A phenylalanine exposed beside an arginine, near the point where a helix gives way to a loop, is the most distinctive feature of this site. It belongs to the RapZ C-terminal domain-containing protein from Lentzea, and the binder is a nanobody whose three CDR loops gather around it. The structures and the binding outcomes below were all computed, not measured, so experiments might tell a different story.

Target sequence: MKNTVLYRLISFSYLHNQPPEADLLFDVRRTMHEPPVFAGDLAGVDGRDHEVQQAVMAHPTAEAVVHLGTVFADTMSFQDKSCVIAIGCSHGRHRSVALVERLASELARFGLPTDVRHMRLELLENPPAGGGVG

Starting nanobody sequence: QVQLVESGGGVVQAGGSLRLSCAASGSLSIHRVMAWYRQAPGNVRRLVAAIRARNGKTNYEDSVRGRFTISRDNAENTVSLQMNSLKPEDTAIYYCNVRQLDLTRIGPIESWGQGTQVTVSS

Numbering runs sequentially along each chain, so antibody numbering schemes do not apply. The phenylalanine is the target's Phe110 and its neighbor is Arg109. In the starting model, the binder's Val33, Arg52, Arg99 and Leu101 all packed against Phe110. Around it, the target offered acidic residues (Glu106, Asp74), a helical face where the greasy Leu68 and Val71 lie near His67, and a second exposed aromatic, Phe78. Each mutant below was compared with the parent sequence, meaning the best design so far.

### Mutant 1: Arg105→Pro

Swapping in Arg105→Pro was predicted to leave the nanobody a weaker binder of the target. Arg105 sits in CDR3, where its backbone hydrogen-bonded to the target's His67. With proline there, the model settled on no trustworthy arrangement, so the new contacts cannot be read. Proline's rigid ring may have disturbed a stretch of loop that relied on its backbone. The parent sequence stayed as it was.

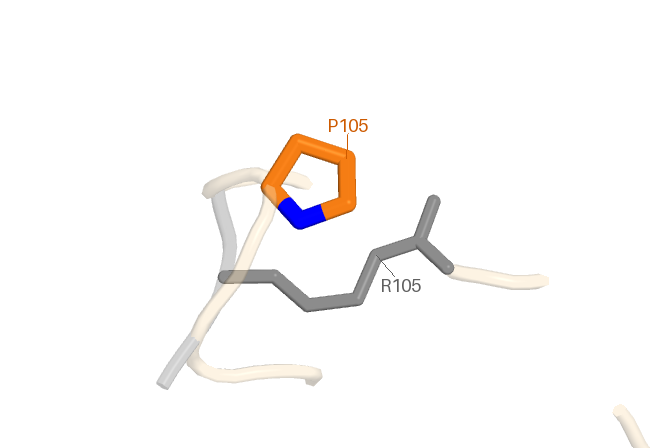
Close-up of Arg105→Pro, old side chain gray and new one orange, with no target residue near enough to be drawn. Here and below, any dashes link polar atoms that lie close in one sampled model; a bond that most other predictions lack is treated as absent in the text.

### Mutant 2: His31→Phe

For His31→Phe, the predicted binding verdict was unfavorable. In the parent, His31 of CDR1 packed among the target's Val71, Asp74, Thr75 and Phe78, and hydrogen-bonded to Asp74. The mutant gave no reliable pose, so its contacts remain unknown. Phenylalanine keeps an aromatic ring but lacks histidine's polar nitrogens, and losing the partner for acidic Asp74 is a plausible cause. The swap was not kept.

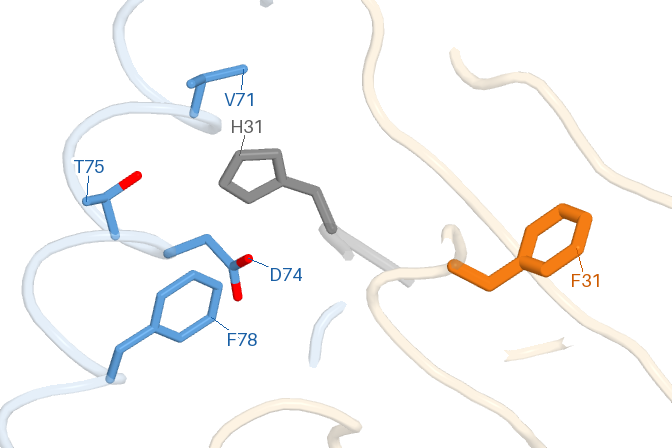
Close-up of His31→Phe, laid onto the earlier design's pose, with the target's Val71, Asp74, Thr75 and Phe78.

### Mutant 3: Arg99→Tyr

What Arg99→Tyr did to binding, according to the prediction, was strengthen it. Arg99, in CDR3, had formed a salt bridge with the target's Glu106 and packed on Arg109 and Phe110, but its positive charge also lay close to that of Arg109. Tyr99 hydrogen-bonded to Glu106 and packed on Glu106, Arg109 and Phe110. Elsewhere, the binder's Tyr37 and Asn97 gained hydrogen bonds to Arg109. Removing the like charge while keeping a polar side chain, now an aromatic one, probably helped. Tyr99 was carried forward in the new parent sequence.

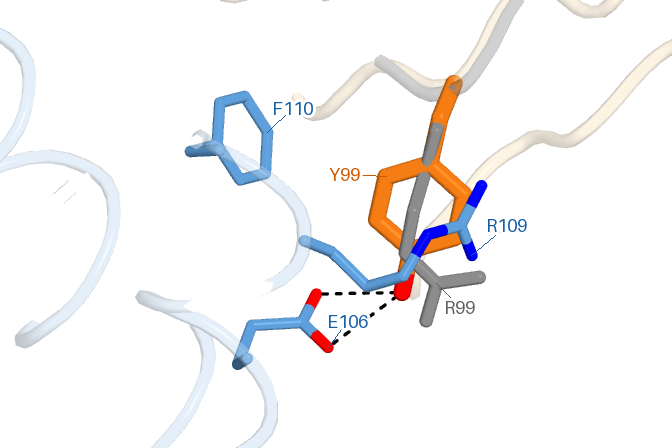
Close-up of Arg99→Tyr with the target's Glu106, Arg109 and Phe110.

### Mutant 4: Ile30→Met

Predicted binding to the target after Ile30→Met was, tentatively, unchanged. Ile30 in CDR1 packed on the target's Phe78, and Met30 did the same. Both side chains are hydrophobic and similar in bulk, which would explain why the exchange made little difference. The parent sequence kept its isoleucine.

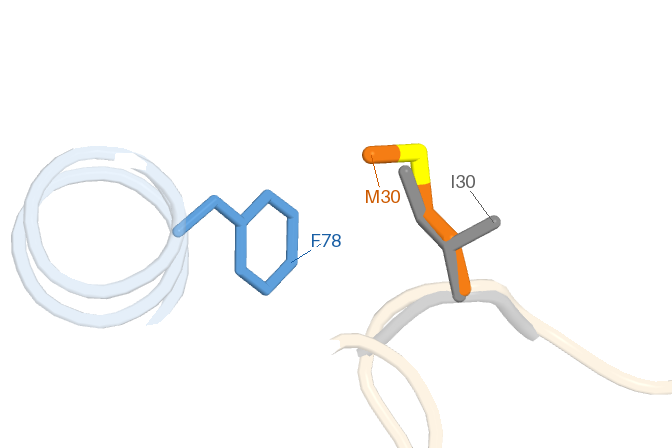
Close-up of Ile30→Met with the target's Phe78.

### Mutant 5: Tyr99→Trp

Once Tyr99→Trp was in the sequence, affinity was predicted to be lower. The new side chain itself kept every type of contact the tyrosine had: a hydrogen bond to the target's Glu106 and packing on Glu106, Arg109 and Phe110. The losses were nearby, where the binder's Tyr37 and Asn97 no longer hydrogen-bonded to Arg109. Tryptophan's larger ring system may have crowded that small polar network. Tyr99 stayed.

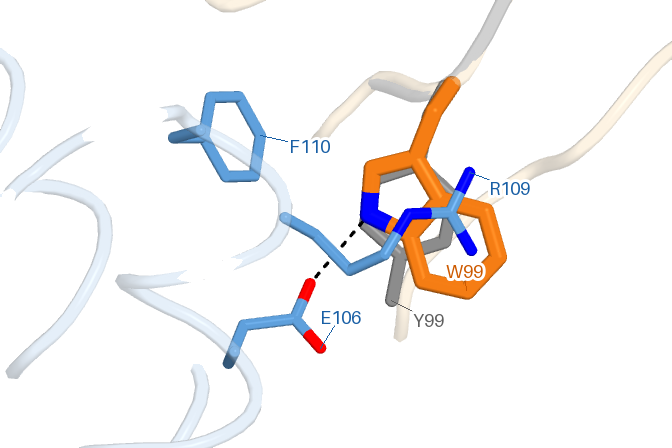
Close-up of Tyr99→Trp with the target's Glu106, Arg109 and Phe110.

### Mutant 6: Asp102→Glu

With Asp102→Glu swapped in, the nanobody was predicted to be a stronger binder of the target. Residue 102 lies in CDR3, and its backbone hydrogen-bonded to the target's His67 both before and after. The two side chains carry the same charge and differ only in length, and neither was seen touching the target. The contacts therefore do not explain the gain. Glu102 joined the parent sequence.

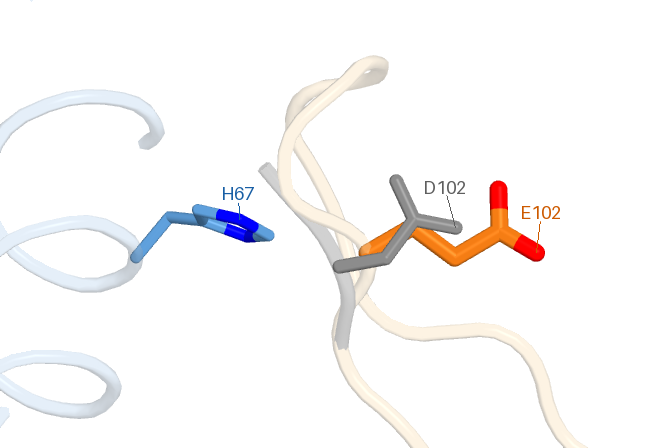
Close-up of Asp102→Glu with the target's His67.

### Mutant 7: Tyr99→Arg

Looking at Tyr99→Arg, now alongside Glu102, the predicted verdict was strongly unfavorable: binding came out far weaker. Arg99 recovered its salt bridge with the target's Glu106 and packed on Arg109 and Phe110, but it again brought a positive charge close to Arg109. The hydrogen bond from the binder's Asn97 to Arg109 disappeared. Repulsion between the two arginines may have outweighed the salt bridge. The parent sequence kept Tyr99.

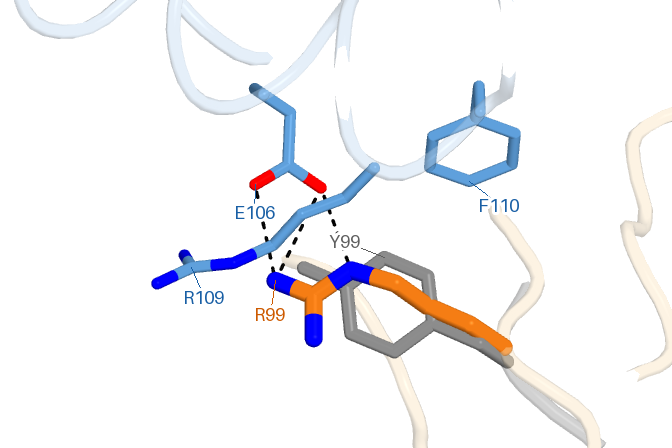
Close-up of Tyr99→Arg with the target's Glu106, Arg109 and Phe110.

### Mutant 8: Arg52→Asn

What Arg52→Asn did to predicted binding was strengthen it, and by a large margin. By this stage Arg52, in CDR2, was modelled with a hydrogen bond to the backbone of the target's Gly111 and packing on Leu112. Asn52 instead hydrogen-bonded to Asp74 and to the backbone of Phe110. Around it, the binder's Asn55 gained a hydrogen bond to Ser77, Lys57 packed on Gly111, and Ile106 reached Leu68. There were costs too: Lys57 lost its salt bridge with Asp80, Asn97 its hydrogen bond to Arg109, and the binder's Glu110 its salt bridge with Arg109. A shorter, uncharged but still polar side chain may simply have fitted better here, though with so much shifting at once the source of the gain is uncertain. Asn52 was carried forward.

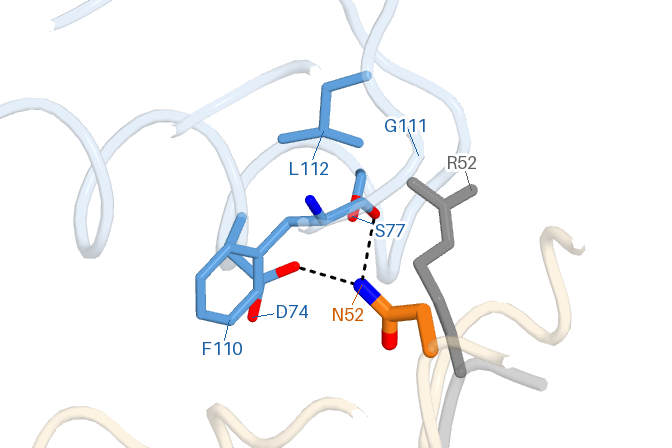
Close-up of Arg52→Asn with the target's Asp74, Ser77, Phe110, Gly111 and Leu112.

### Mutant 9: Lys57→Arg

Predicted binding to the target after Lys57→Arg was, tentatively, unchanged. Lys57 in CDR2 packed on the target's Gly111, and Arg57 covered both Gly111 and Leu112. The binder's Asn59 also gained a hydrogen bond to the backbone of Ala108. These additions brought no clear predicted benefit, perhaps because both side chains are long and positively charged and do much the same job. Lys57 remained.

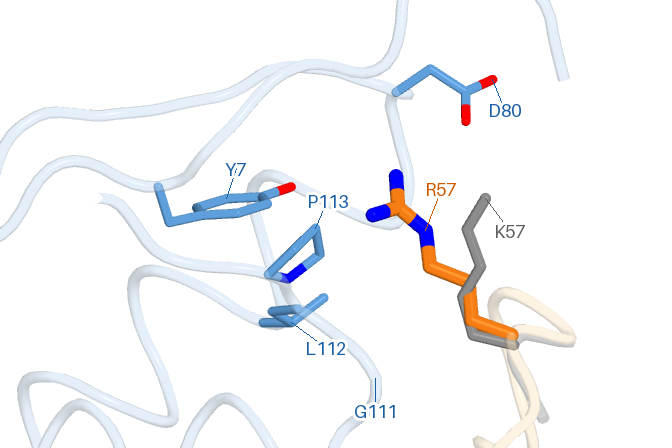
Close-up of Lys57→Arg with the target's Tyr7, Asp80, Gly111, Leu112 and Pro113.

### Mutant 10: Leu101→Ile

Once Leu101→Ile was in place, affinity was predicted to be lower. Leu101, in CDR3, packed on the target's His67, Thr70, Val71 and Phe110, and Ile101 touched the same four. Elsewhere, Tyr37 and Glu110 of the binder gained polar contacts with Arg109, while Lys57 lost its packing on Gly111 and Ile106 its packing on Leu68. The two side chains are equally greasy but branch differently, so shape may matter in this spot. The parent sequence kept its leucine.

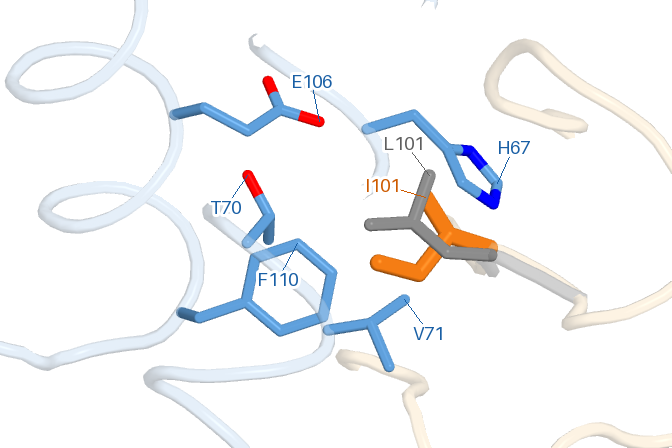
Close-up of Leu101→Ile with the target's His67, Thr70, Val71, Glu106 and Phe110.

### Mutant 11: Tyr99→Arg

Swapping in Tyr99→Arg again, this time beside Asn52, was predicted to leave the nanobody a weaker binder of the target. The salt bridge with the target's Glu106 returned, and so did the like charge close to Arg109. Arg99 packed on Arg109 but no longer on Phe110, and Ile106 lost its contact with Leu68. Charge repulsion is again a reasonable suspect. Tyr99 held its place.

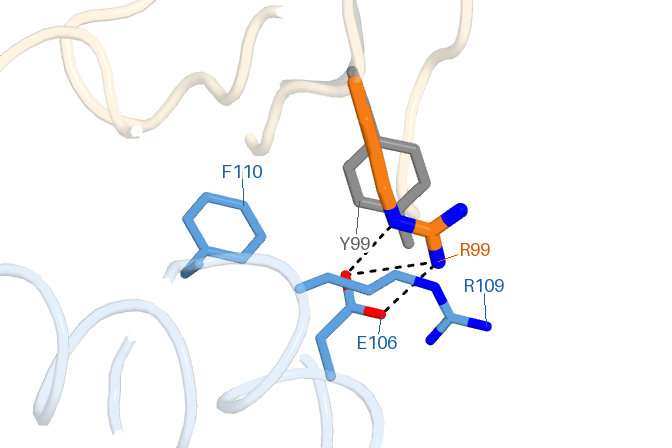
Close-up of Tyr99→Arg in the Asn52 parent, with the target's Glu106, Arg109 and Phe110.

### Mutant 12: Leu103→Val

For Leu103→Val, the predicted verdict was neutral. Leu103 in CDR3 packed on the target's Val71, whereas the smaller Val103 only grazed it. Since little changed in the prediction, that contact probably contributes modestly. The parent sequence was left alone.

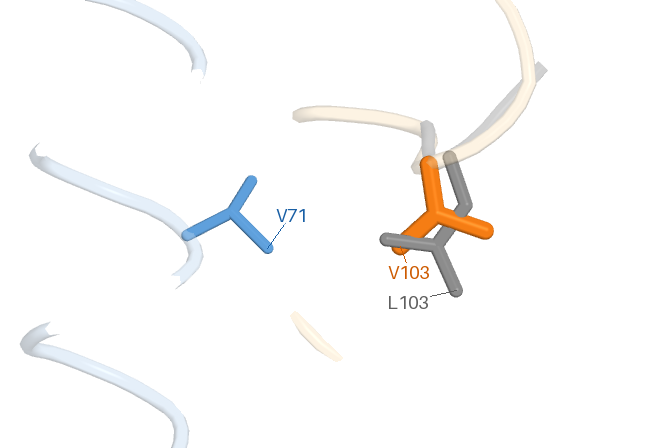
Close-up of Leu103→Val with the target's Val71.

### Mutant 13: Glu110→Trp

What Glu110→Trp did to predicted binding was leave it about as it was. This is the binder's own residue 110, in CDR3, not the target's Phe110. Glu110 made only marginal contact with the target's Arg109, while Trp110 packed against it. One possibility is that the added aromatic surface merely made up for the loss of a negative charge near an arginine. Glu110 stayed.

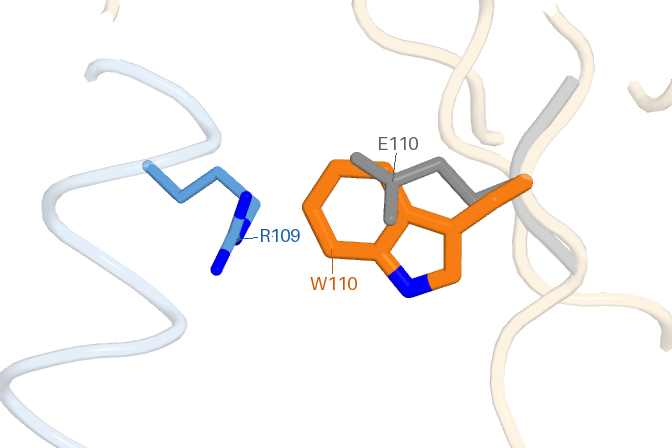
Close-up of the binder's Glu110→Trp with the target's Arg109.

### Mutant 14: Tyr99→Leu

Predicted binding to the target after Tyr99→Leu was greatly reduced. Leu99 still packed on the target's Arg109 and Phe110, but the hydrogen bond to Glu106 and the packing on it were gone, and Ile106 again lost Leu68. Leucine is neither polar nor aromatic, so it probably could not replace what tyrosine offered beside a charged residue. The parent sequence kept Tyr99.

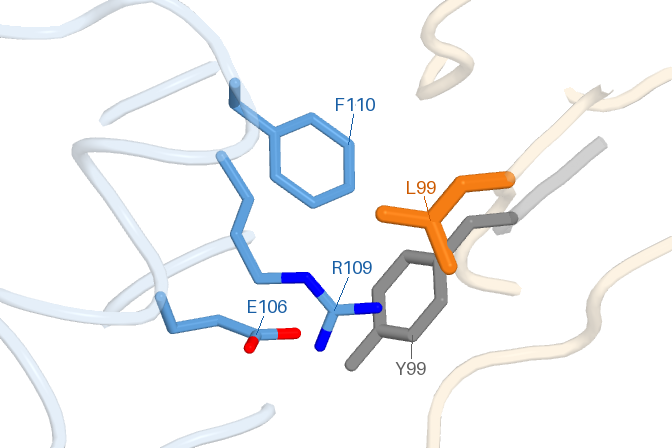
Close-up of Tyr99→Leu with the target's Glu106, Arg109 and Phe110.

### Mutant 15: Ile106→Lys

Once Ile106→Lys was in the sequence, affinity was predicted to be lower. Ile106 of CDR3 packed on the target's Glu63, Ala64, His67 and Leu68. Lys106 made only slight contact with Glu63, and the neighboring Gly107 lost its backbone hydrogen bond to His67. A salt bridge between the binder's Glu110 and the target's Arg109 appeared but did not bring the prediction back up. A charged side chain is probably a poor substitute for a greasy one in this patch. Ile106 was retained.

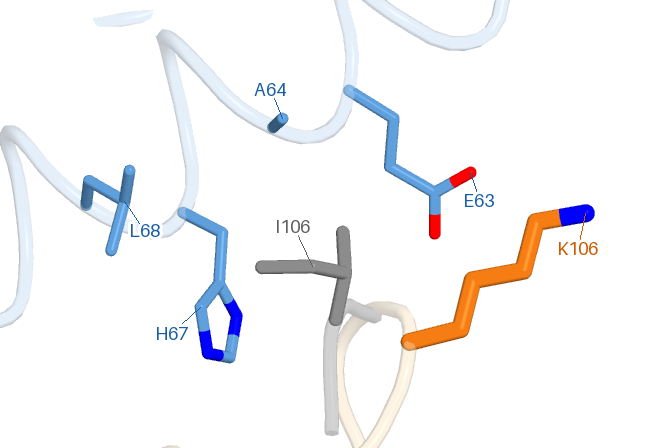
Close-up of Ile106→Lys with the target's Glu63, Ala64, His67 and Leu68.

### Mutant 16: Ile30→Ala

Swapping in Ile30→Ala was predicted to leave the nanobody an equally good binder of the target. Even the small Ala30 still packed on the target's Phe78. Together with the earlier methionine result, this suggests that side-chain size matters little here. Ile30 stayed.

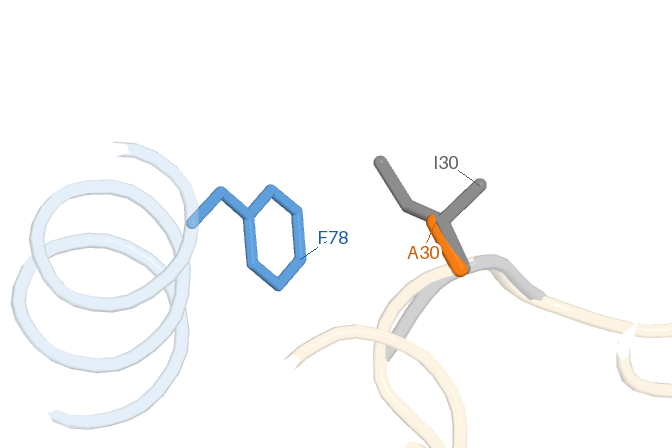
Close-up of Ile30→Ala with the target's Phe78.

### Mutant 17: Gly107→Ala

For Gly107→Ala, the predicted verdict was unfavorable. Gly107, in CDR3, hydrogen-bonded through its backbone to the target's His67. Ala107 lost that bond and only skimmed Glu63 and His67. Ile106 took up a backbone hydrogen bond to His67 but gave up its packing on His67 and Leu68, and Lys57 left Gly111, although Glu110 gained a salt bridge with Arg109. Even one extra methyl group may be too much in this spot. The glycine was kept.

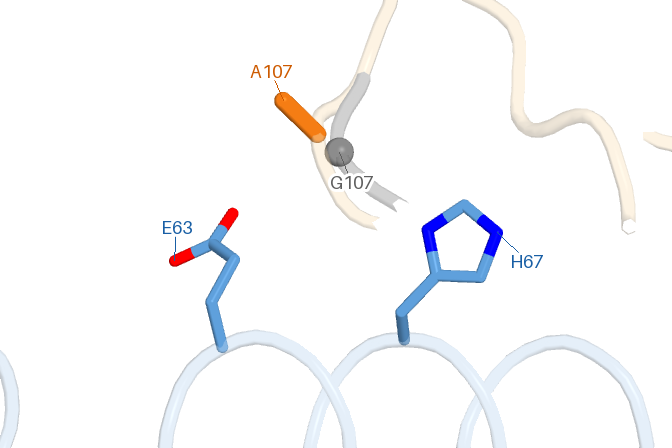
Close-up of Gly107→Ala with the target's Glu63 and His67.

### Mutant 18: Asn55→Val

What Asn55→Val did to predicted binding was leave it much as it was. Asn55 in CDR2 hydrogen-bonded to the target's Ser77, while Val55 packed on Ser77 and Phe78, and Glu110 gained a salt bridge with Arg109. A polar contact seems to have been traded for a hydrophobic one of similar worth. The parent sequence kept Asn55.

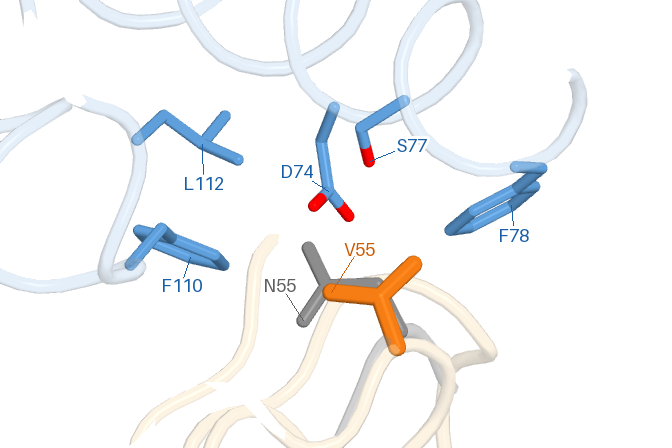
Close-up of Asn55→Val with the target's Asp74, Ser77, Phe78, Phe110 and Leu112.

### What this target wants from a binder

The best design overall carried Arg99→Tyr + Asp102→Glu + Arg52→Asn, and was predicted to bind far more strongly than the starting nanobody.

Final nanobody sequence: QVQLVESGGGVVQAGGSLRLSCAASGSLSIHRVMAWYRQAPGNVRRLVAAINARNGKTNYEDSVRGRFTISRDNAENTVSLQMNSLKPEDTAIYYCNVYQLELTRIGPIESWGQGTQVTVSS

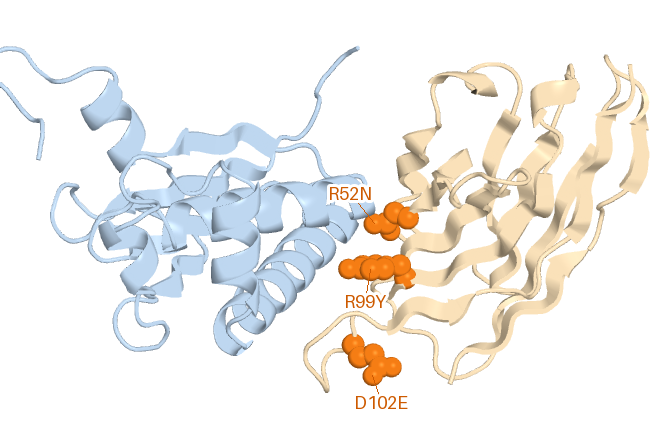
The whole final complex, target pale blue and binder pale orange, with the side chains that differ from the start as orange spheres.

The predictions favor a tyrosine at binder position 99, facing the target's Glu106, Arg109 and Phe110. Tryptophan, arginine and leucine all fared worse there, which points to a side chain that is both aromatic and polar, not too large, and free of positive charge near Arg109. At position 52, asparagine was strongly preferred to arginine, perhaps because it is compact and polar near Asp74 and the backbone of Phe110.

Across the helical face around His67, the predictions favor leucine at 101 and a greasy residue such as isoleucine at 106; lysine at 106 looked harmful. Glycine at 107 appears worth protecting, and proline at 105 worth avoiding. Histidine at 31 was preferred to phenylalanine, probably for its polar link to Asp74, though the missing pose leaves this open. Glutamate beat aspartate at 102 for reasons the contacts do not reveal.

Other positions looked forgiving. Position 30 accepted isoleucine, methionine or alanine against Phe78; 55 accepted asparagine or valine; 57 lysine or arginine; 103 leucine or valine; and 110 glutamate or tryptophan. The broader lesson is that a new contact does not guarantee a better predicted binder, and that a swap is best judged together with what happens to the contacts its neighbors make.